# Matching a two-helix binder to an oily, acid-fringed surface

The target is a DUF5678 domain-containing protein from Cyanophyceae, and the sequence below may be only one domain of it. Its site sets a mixed chemical problem. Helical residues Val8, Leu11, Ala12, Leu15, Leu22 and Ala23 offer a greasy surface, which rewards side chains that avoid water. Around them lie acids (Glu9, Glu16, Asp18, Asp27, Glu72, Asp78, Asp81) and the tyrosines Tyr26, Tyr52 and Tyr56, which can reward charge or hydrogen bonding. A binder must place each kind of side chain where it belongs.

Every structure and every outcome described here was computed by modelling the complex and judging its interface; none was measured.

Target sequence: MSMSEISVEELAGILEKDNQWLADHYDDLIQKYPGKTVAIENGEVVAVGNDYGDVYRPFLKEKRLVMPLVVEVPHPDDRHDGVLLSFR

The starting binder is a minibinder that meets the target with two helices, called helix 1 and helix 2 below. Each trial changed the running best, the most favored design up to that point.

Starting binder: DEEEEEEREKRRLIRRLLKLFLRFMRKLIRDMEEALEEALEEALERLEEAGEEEREEILEEFRREVLRIIRFYLQMMMNVYNVFKPVFENVLQ

This is the structural model for those sequences.
Amino acid sequence: MSMSEISVEELAGILEKDNQWLADHYDDLIQKYPGKTVAIENGEVVAVGNDYGDVYRPFLKEKRLVMPLVVEVPHPDDRHDGVLLSFR
Amino acid sequence: DEEEEEEREKRRLIRRLLKLFLRFMRKLIRDMEEALEEALEEALERLEEAGEEEREEILEEFRREVLRIIRFYLQMMMNVYNVFKPVFENVLQ
Repeated sequence: MSMSEISVEELAGILEKDNQWLADHYDDLIQKYPGKTVAIENGEVVAVGNDYGDVYRPFLKEKRLVMPLVVEVPHPDDRHDGVLLSFR
Repeated sequence: DEEEEEEREKRRLIRRLLKLFLRFMRKLIRDMEEALEEALEEALERLEEAGEEEREEILEEFRREVLRIIRFYLQMMMNVYNVFKPVFENVLQ
């Protein structure tokens, strides 16, 4: 399928839906898949792996028009306490 | 001629896709700023009502909420990038 035939508006709609889904389910993902990378399609986990590339590459090879939602889920033990940001 | 017209069409599509990508990124940045402002306002209100003993807990909870907000919006930005990357590659092939 040629990308010149794809509606930019359809792409925007898919992105809006994916972003809303992540907003609704991010805490659930942290509880269920801490430290993993997951792929989500139609509200279901369809792949689990240890890093982004391992999960993403198989879908990229399928030449999909739209990729599944791929999330690097933080590990609760690494989440906040000394890793990224300091208030001071 | 036909080749040049095809290249013009590709460039128009790339520009439309880039504008859409940037629109999503700008919206995500604005939404993150709003969420951070709300977290700050809530923390400040709690600090005004708090005694000395509660202060460290409030600040720690604020720090955790800020990190949660930032991680969440970074994941949303990664999702936007993840969707756009193969689309750009397909057009540019």

## Trial 1: F24Q

Phe24, on the binder's helix 1, packed against the target's Ala12, Leu15 and Glu16. The mutation replaced its aromatic ring with a polar amide.

When F24Q was put into the binder, predicted affinity for the target fell, and the running best was kept. The new glutamine had no reliably modelled position. A likely reason is that an amide is a poor substitute for a ring on a greasy surface.

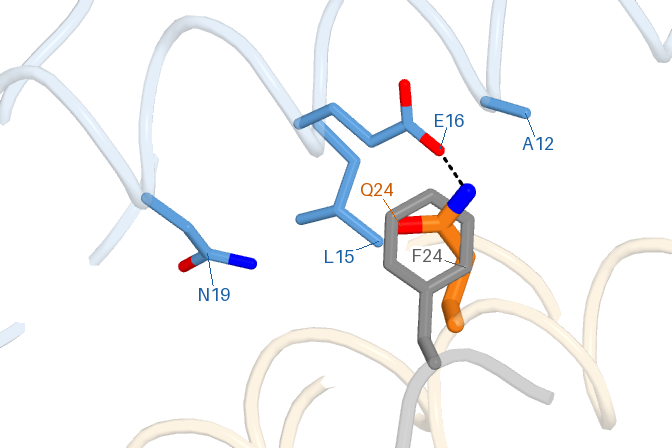
F24Q, with the old side chain in gray, the new one in orange and target residues, including Ala12, Leu15 and Glu16, in blue. Only one of the repeated predictions is pictured each time, with dashes for its possible hydrogen bonds; the text counts only contacts that most of the models share.

## Trial 2: E60N, V80F and N82F

All three positions are on helix 2. Glu60 had no steady contact with the target, and Val80 only grazed Leu15 and Asn19. Asn82 hydrogen-bonded to Tyr52, packed on Tyr56 and bonded to Tyr56 through its own backbone.

The triple variant was predicted to bind the target worse, so none of its mutations was kept. None of the new side chains was placed with confidence. Losing the polar group of Asn82 may have hurt, but the trial cannot separate the three changes.

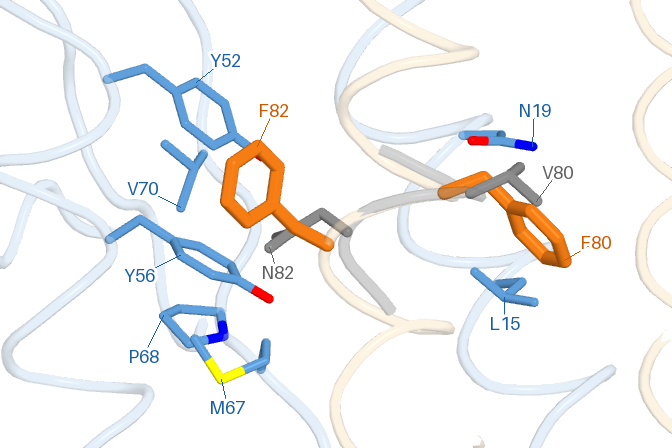
V80F and N82F laid onto the earlier design's pose, near target residues Leu15, Asn19, Tyr52 and Tyr56.

## Trial 3: V80T

Here Val80, with its slight contact to the target's Leu15 and Asn19, was changed alone. Threonine is close to valine in size but carries a hydroxyl.

The V80T variant's grip on the target was predicted to be far tighter than before, and it became the running best. Thr80 now packed on Leu15, and the binder's Arg71 gained a salt bridge with Asp78. The new charge pair may have helped, though these contacts seem modest for so large a gain.

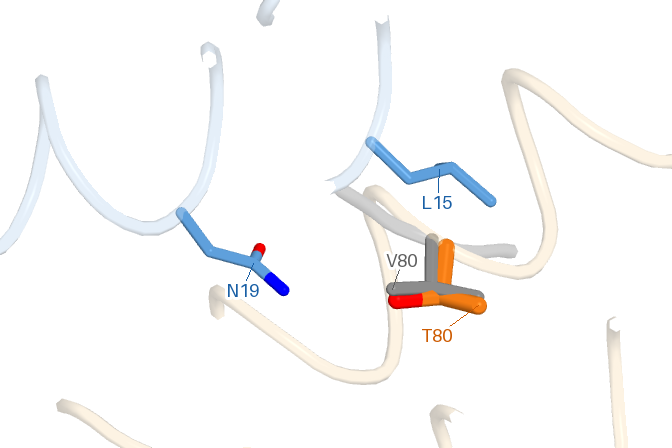
V80T beside target residues Leu15 and Asn19.

## Trial 4: L17H

Leu17, on helix 1, packed on the target's Val8. Histidine is more polar.

When L17H was put into the binder, predicted affinity fell sharply, and the running best stayed. The histidine had no dependable pose. The probable cause is the loss of a purely greasy partner for Val8.

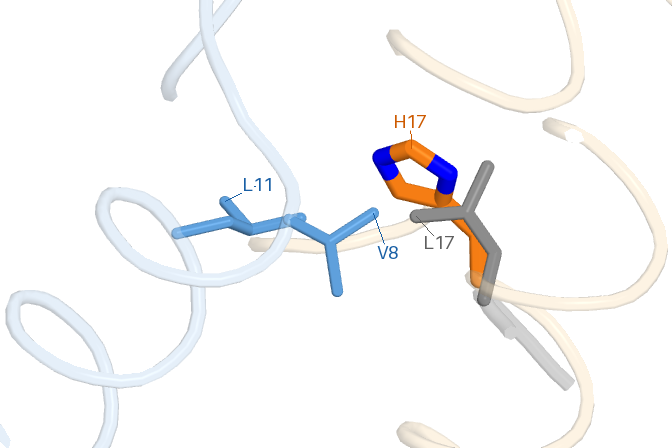
L17H near target residues Val8 and Leu11.

## Trial 5: R16K, F24W and L28Y

These three mutations are on helix 1. Arg16 packed on the target's Val8 and formed a salt bridge with Glu9. Phe24 covered Ala12, Leu15 and Glu16, while Leu28 made only slight contact with Asn19.

This variant was predicted to bind the target far worse, and it was set aside. None of the three replacements could be placed confidently. Added bulk at positions 24 and 28 may have crowded the interface, but no single mutation can be blamed.

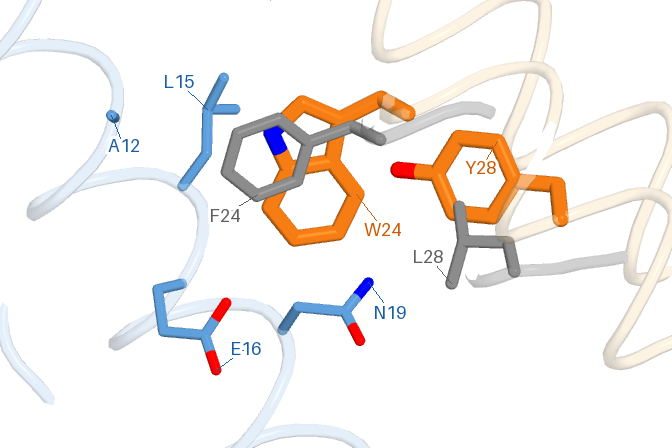
F24W and L28Y near target residues Ala12, Leu15, Glu16 and Asn19.

## Trial 6: R16Y

Arg16 was now changed alone, putting its packing on Val8 and its salt bridge with Glu9 at stake. Tyrosine brings a ring but no positive charge.

The R16Y variant's predicted grip on the target was far looser than before, so Arg16 stayed. Tyr16 had no trustworthy pose. The simplest inference is that the lost charge pairing with Glu9 mattered.

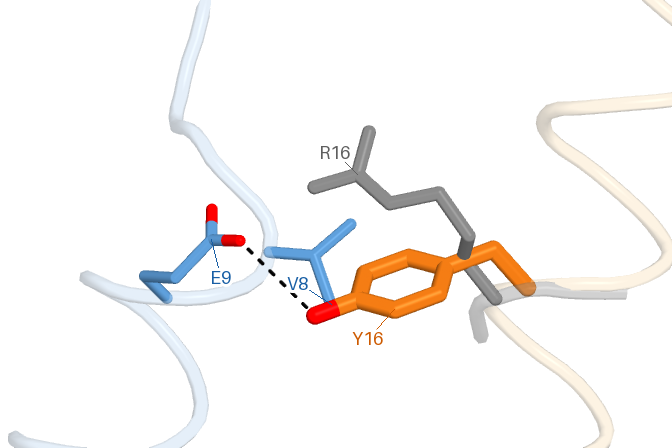
R16Y near target residues Val8 and Glu9.

## Trial 7: M76F

Met76, on helix 2, packed on the target's Asn19. Phenylalanine replaced a flexible chain with a rigid ring.

When M76F was put into the binder, predicted affinity dropped heavily, and the mutation was not kept. Yet Phe76 touched more of the target, reaching Leu22 and Ala23 as well as Asn19. Meanwhile Thr80 lost its packing on Leu15. The rigid ring may have gained its own contacts at a neighbor's expense.

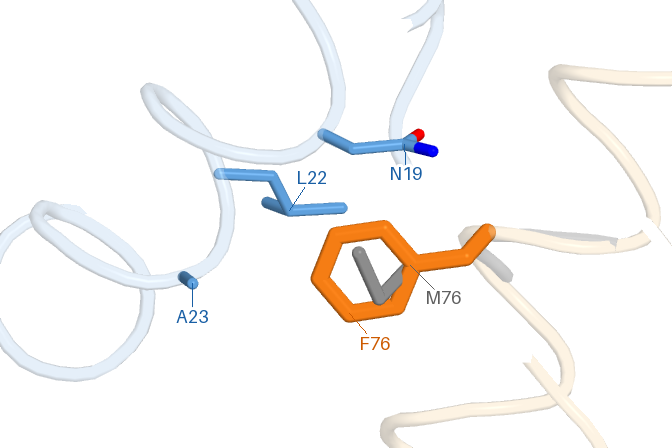
M76F near target residues Asn19, Leu22 and Ala23.

## Trial 8: V87I

Val87, on helix 2, packed on the target's Ile6 and Leu11. Isoleucine is one carbon larger.

The V87I variant was predicted to bind the target far worse, leaving the running best in place. Ile87 kept Leu11 but lost Ile6, and Thr80 again lost Leu15. Perhaps there was no room for the extra carbon.

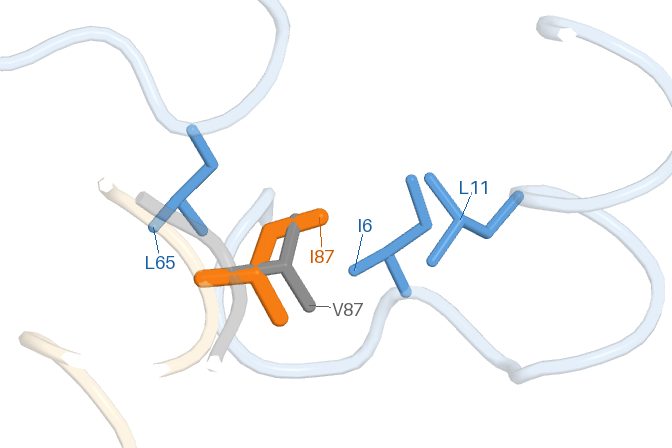
V87I near target residues Ile6, Leu11 and Leu65.

## Trial 9: F84I

Phe84, on helix 2, packed on the target's Leu11. Isoleucine is also greasy, but smaller and not aromatic.

The F84I variant's predicted grip on the target was tighter than before, and the mutation was carried forward. Ile84 packed on Leu15 instead. Elsewhere in the binder, Leu20 gained Leu15, Gln75 gained Val71 and Met76 gained Leu22, while Arg71 lost its salt bridge with Asp78. The smaller side chain may have let its neighbors settle closer.

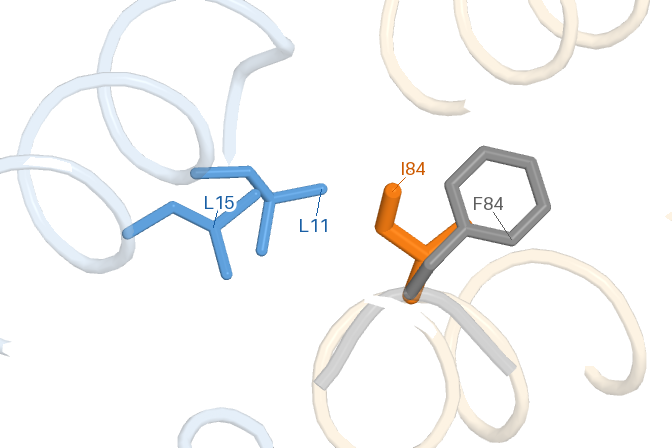
F84I near target residues Leu11 and Leu15.

## Trial 10: M76F

The mutation from trial 7 was repeated beside the new Ile84. Met76 now packed on the target's Asn19 and Leu22.

When M76F was put into this binder, predicted affinity again fell by a wide margin, and Met76 remained. This time the phenylalanine had no settled position. That fits the earlier inference that a rigid ring suits this spot poorly.

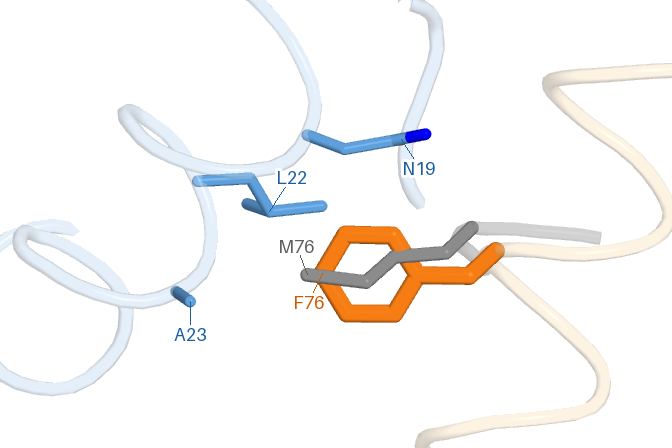
M76F, on the Ile84 background, near target residues Asn19, Leu22 and Ala23.

## Trial 11: F24M, N79Q and V83T

Phe24 still covered the target's Ala12, Leu15 and Glu16. On helix 2, Asn79 hydrogen-bonded to Asp18 and packed on Leu69, and Val83 packed on Leu15.

The triple variant was predicted to bind the target far worse, and it was rejected. Met24 lost Ala12. Gln79 kept Leu69 but exchanged its bond to Asp18 for one to the backbone of Val70. Thr83 still packed on Leu15, and Met76 lost Leu22. The lost contacts may have contributed, but the blame cannot be divided.

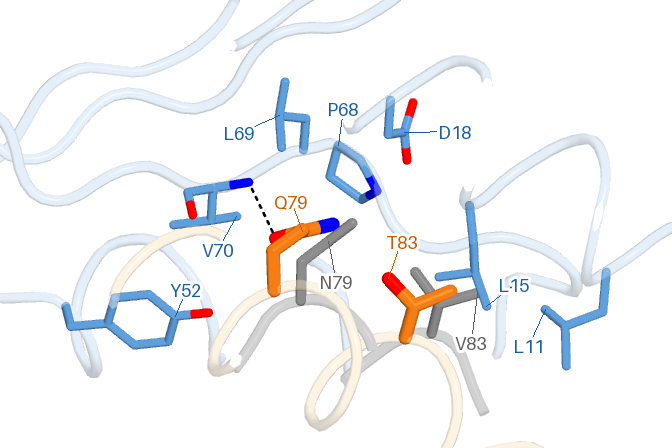
N79Q and V83T near target residues Leu15, Asp18, Leu69 and Val70.

## Trial 12: R16N, E60I and F72N

Arg16 held the target's Val8 and Glu9, and Glu60 had no steady contact. Phe72, on helix 2, packed on Leu22, Ala23 and Tyr26.

This variant's predicted grip on the target was far looser than before, and the running best stood. Asn16 only brushed Val8 and lost the salt bridge. Ile60 still had no steady partner, and Asn72 kept only Tyr26. Losing charge at 16 and greasy surface at 72 could each have hurt; the trial does not separate them.

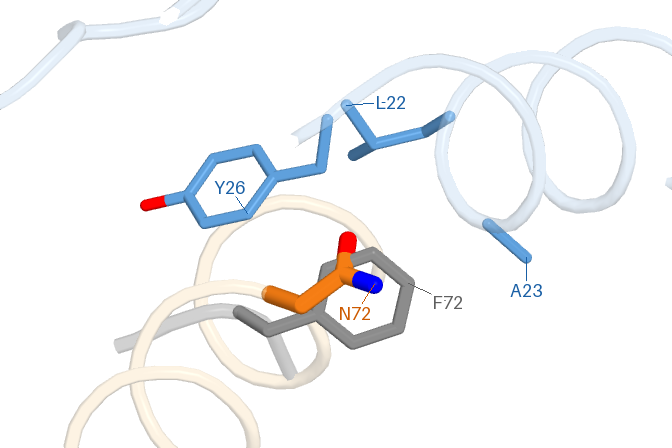
F72N near target residues Leu22, Ala23 and Tyr26.

## Trial 13: Q75A

Gln75, on helix 2, packed on the target's Val71 and Glu72, and its side chain hydrogen-bonded to the backbone of Glu72. Alanine removed nearly all of that side chain.

When Q75A was put into the binder, predicted affinity rose, and Ala75 was carried forward. It made only slight contact with Leu22 and Val71. The contacts do not explain the gain; perhaps the polar amide had cost more to bury than its bond returned.

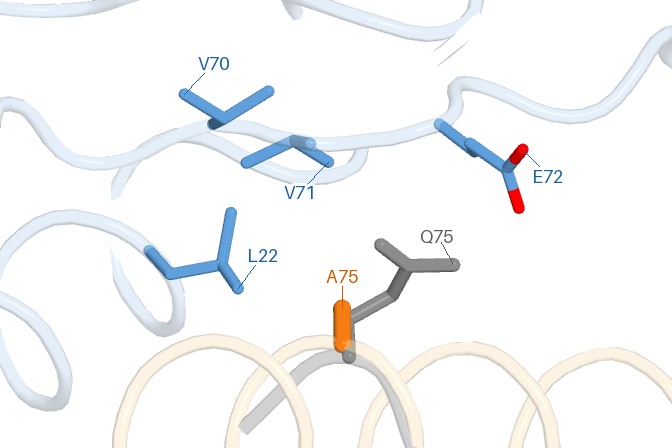
Q75A near target residues Leu22, Val70, Val71 and Glu72.

## Trial 14: N79H

Asn79 hydrogen-bonded to the target's Asp18 and packed on Leu69. Histidine is larger and can also hydrogen-bond.

The N79H variant was predicted to bind the target about as well as before, so the running best did not change. His79 kept both contacts and added packing on Asp18. Elsewhere contacts were both gained and lost, among them the backbone bond from Asn82 to Tyr56. Keeping the bond to Asp18 may explain why little changed.

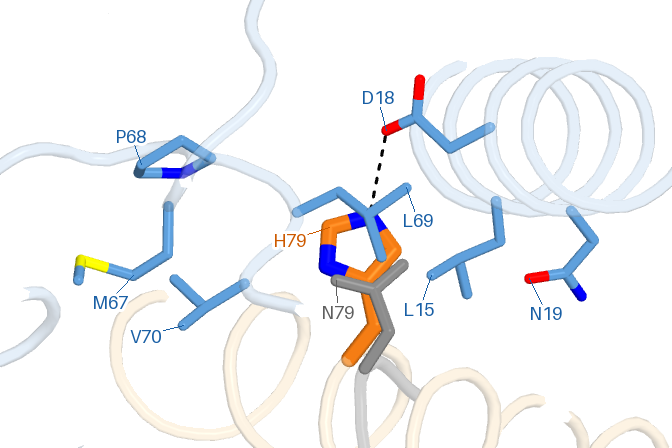
N79H near target residues Asp18, Leu69 and Val70.

## Trial 15: L28Q

Leu28, on helix 1, just grazed the target's Asn19. Glutamine is similar in length but polar.

The L28Q variant's predicted grip on the target was neither clearly tighter nor looser, and Leu28 was retained. Gln28 also just grazed Asn19, though Met76 lost Leu22. A position with so little contact probably has little influence.

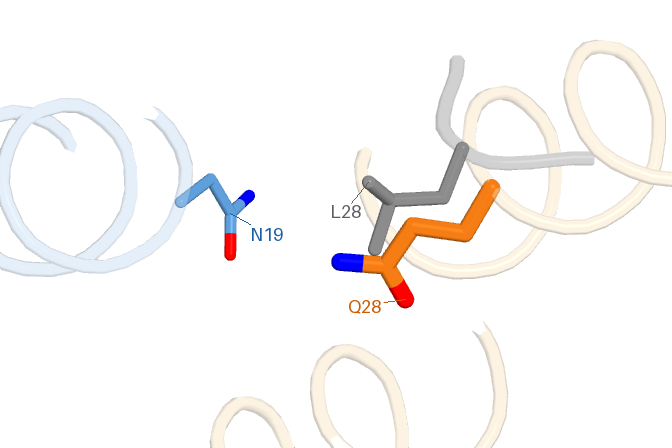
L28Q near target residue Asn19.

## Trial 16: M76L, M78R and V87A

On helix 2, Met76 packed on the target's Asn19 and Leu22, Met78 on Tyr52, and Val87 on Leu11.

When these three mutations were put into the binder together, predicted affinity rose, and all were carried forward. Leu76 kept both of its partners. Arg78 kept Tyr52 and added a salt bridge with Glu72, while Ala87 only skimmed Leu11. The new charge pair is a plausible contributor, but the gain belongs to the set.

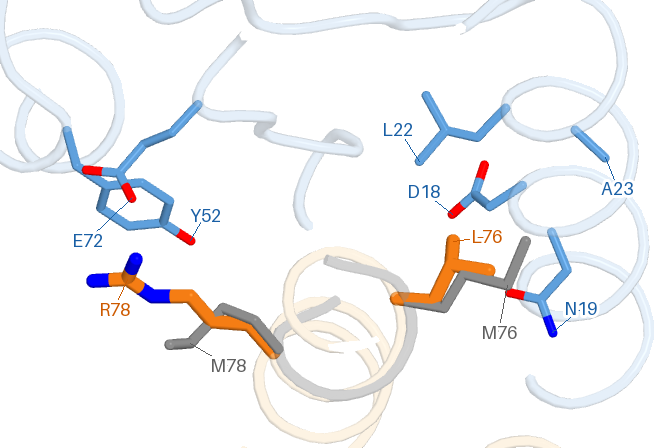
M76L and M78R near target residues Asn19, Leu22, Tyr52 and Glu72.

## Trial 17: L20R

Leu20, on helix 1, packed on the target's Val8, Leu11, Ala12 and Leu15. Arginine placed a positive charge there.

The L20R variant was predicted to bind the target far worse, and Leu20 was kept. Arg20 still touched Val8 and Ala12 but lost Leu11 and Leu15. A charge is probably costly among so many greasy neighbors.

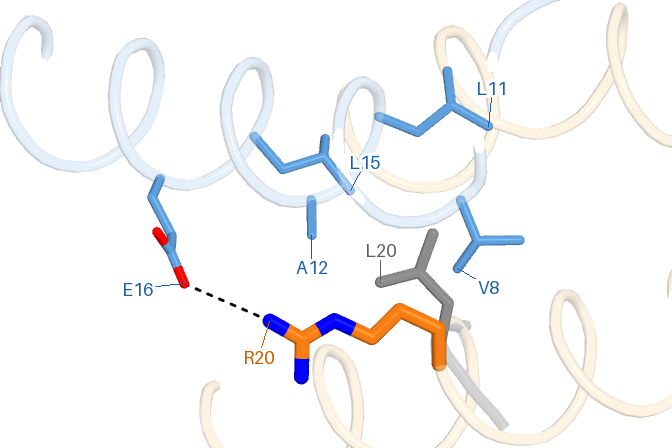
L20R near target residues Val8, Leu11, Ala12 and Leu15.

## Trial 18: R63E

Arg63, on helix 2, lightly touched the target's Asp78 and Arg79. Glutamate reversed its charge.

The R63E variant's predicted grip on the target was much the same as before, and the running best stayed. Glu63 packed on Leu84 and Leu85 and hydrogen-bonded to their backbone, while the binder's Leu74 lost Phe87. The gains and the loss may have roughly cancelled.

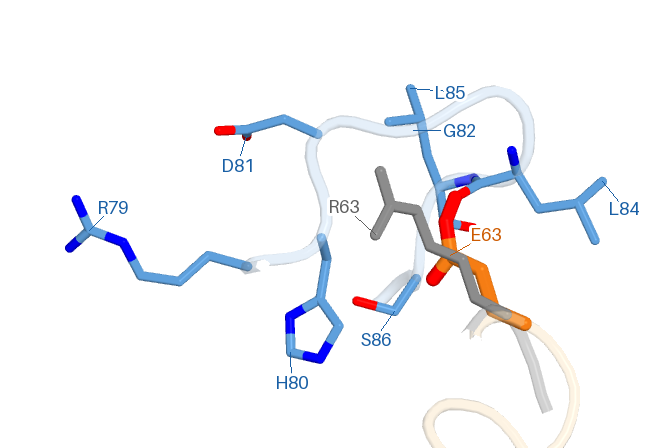
R63E near target residues Arg79, Asp81, Leu84 and Leu85.

## Trial 19: R64H

Arg64, on helix 2, sat close to the target's Arg79, an unfavorable pairing of like charges. Histidine is smaller and less strongly basic.

When R64H was put into the binder, predicted affinity held about level, and Arg64 remained. His64 had only faint contact with Pro76 and Asp78. Relief from the like charges may have been offset by the weak new contacts.

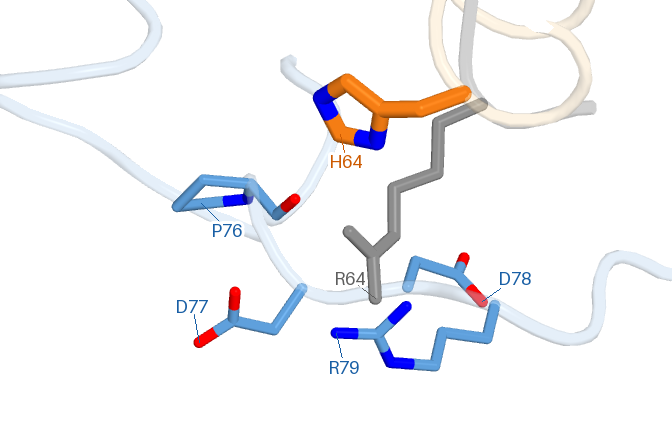
R64H near target residues Pro76, Asp78 and Arg79.

## The final design

The overall best was the design from trial 16, carrying Ala75, Leu76, Arg78, Thr80, Ile84 and Ala87. It was predicted to bind far better than the starting binder.

Final binder: DEEEEEEREKRRLIRRLLKLFLRFMRKLIRDMEEALEEALEEALERLEEAGEEEREEILEEFRREVLRIIRFYLALMRNTYNVIKPAFENVLQ

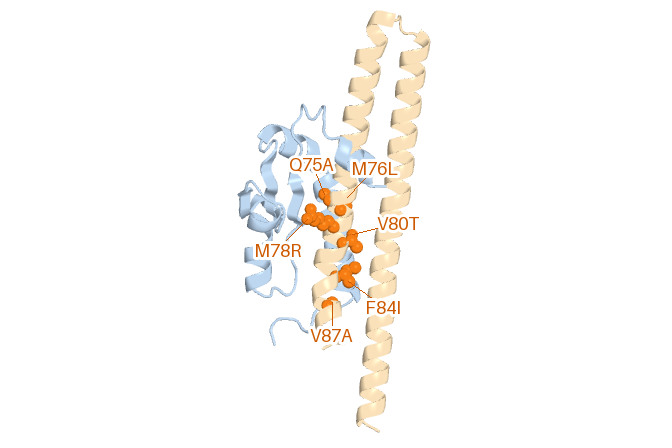
The whole final complex, with the target in pale blue, the binder in pale orange and the side chains that differ from the start as orange spheres.

## What this target wants from a binder

The predictions favor a greasy core on helix 1. Leu17 and Leu20 should stay greasy against the target's Val8 and its neighbors, since a polar or charged replacement at either was costly. Phe24 suits Ala12, Leu15 and Glu16; glutamine alone was worse there, while tryptophan and methionine failed only in company. Arg16 appears to matter for pairing with Glu9. Tyrosine alone failed there, but the lysine and asparagine results are tangled with other mutations.

On helix 2, fit seems to count as much as greasiness. Threonine at 80 and isoleucine at 84 were each favored alone. Position 76 accepted methionine, and leucine as part of a set, but rejected phenylalanine twice. Isoleucine at 87 was too much, while alanine there arrived within a favorable set. Alanine at 75 was preferred to glutamine, a reminder that an extra hydrogen bond does not guarantee a better predicted interface. Phe72 probably belongs against Leu22, Ala23 and Tyr26, though its replacement was never tested alone.

Charge and polarity belong at the rim. Arg78 can reach Glu72, and asparagine or histidine at 79 can bond to Asp18. Positions 28, 63 and 64 tolerated the single changes tried, so they offer freedom more than leverage. Above all, the predictions advise against placing polar or charged groups in the greasy core, and against adding bulk at 76 or 87.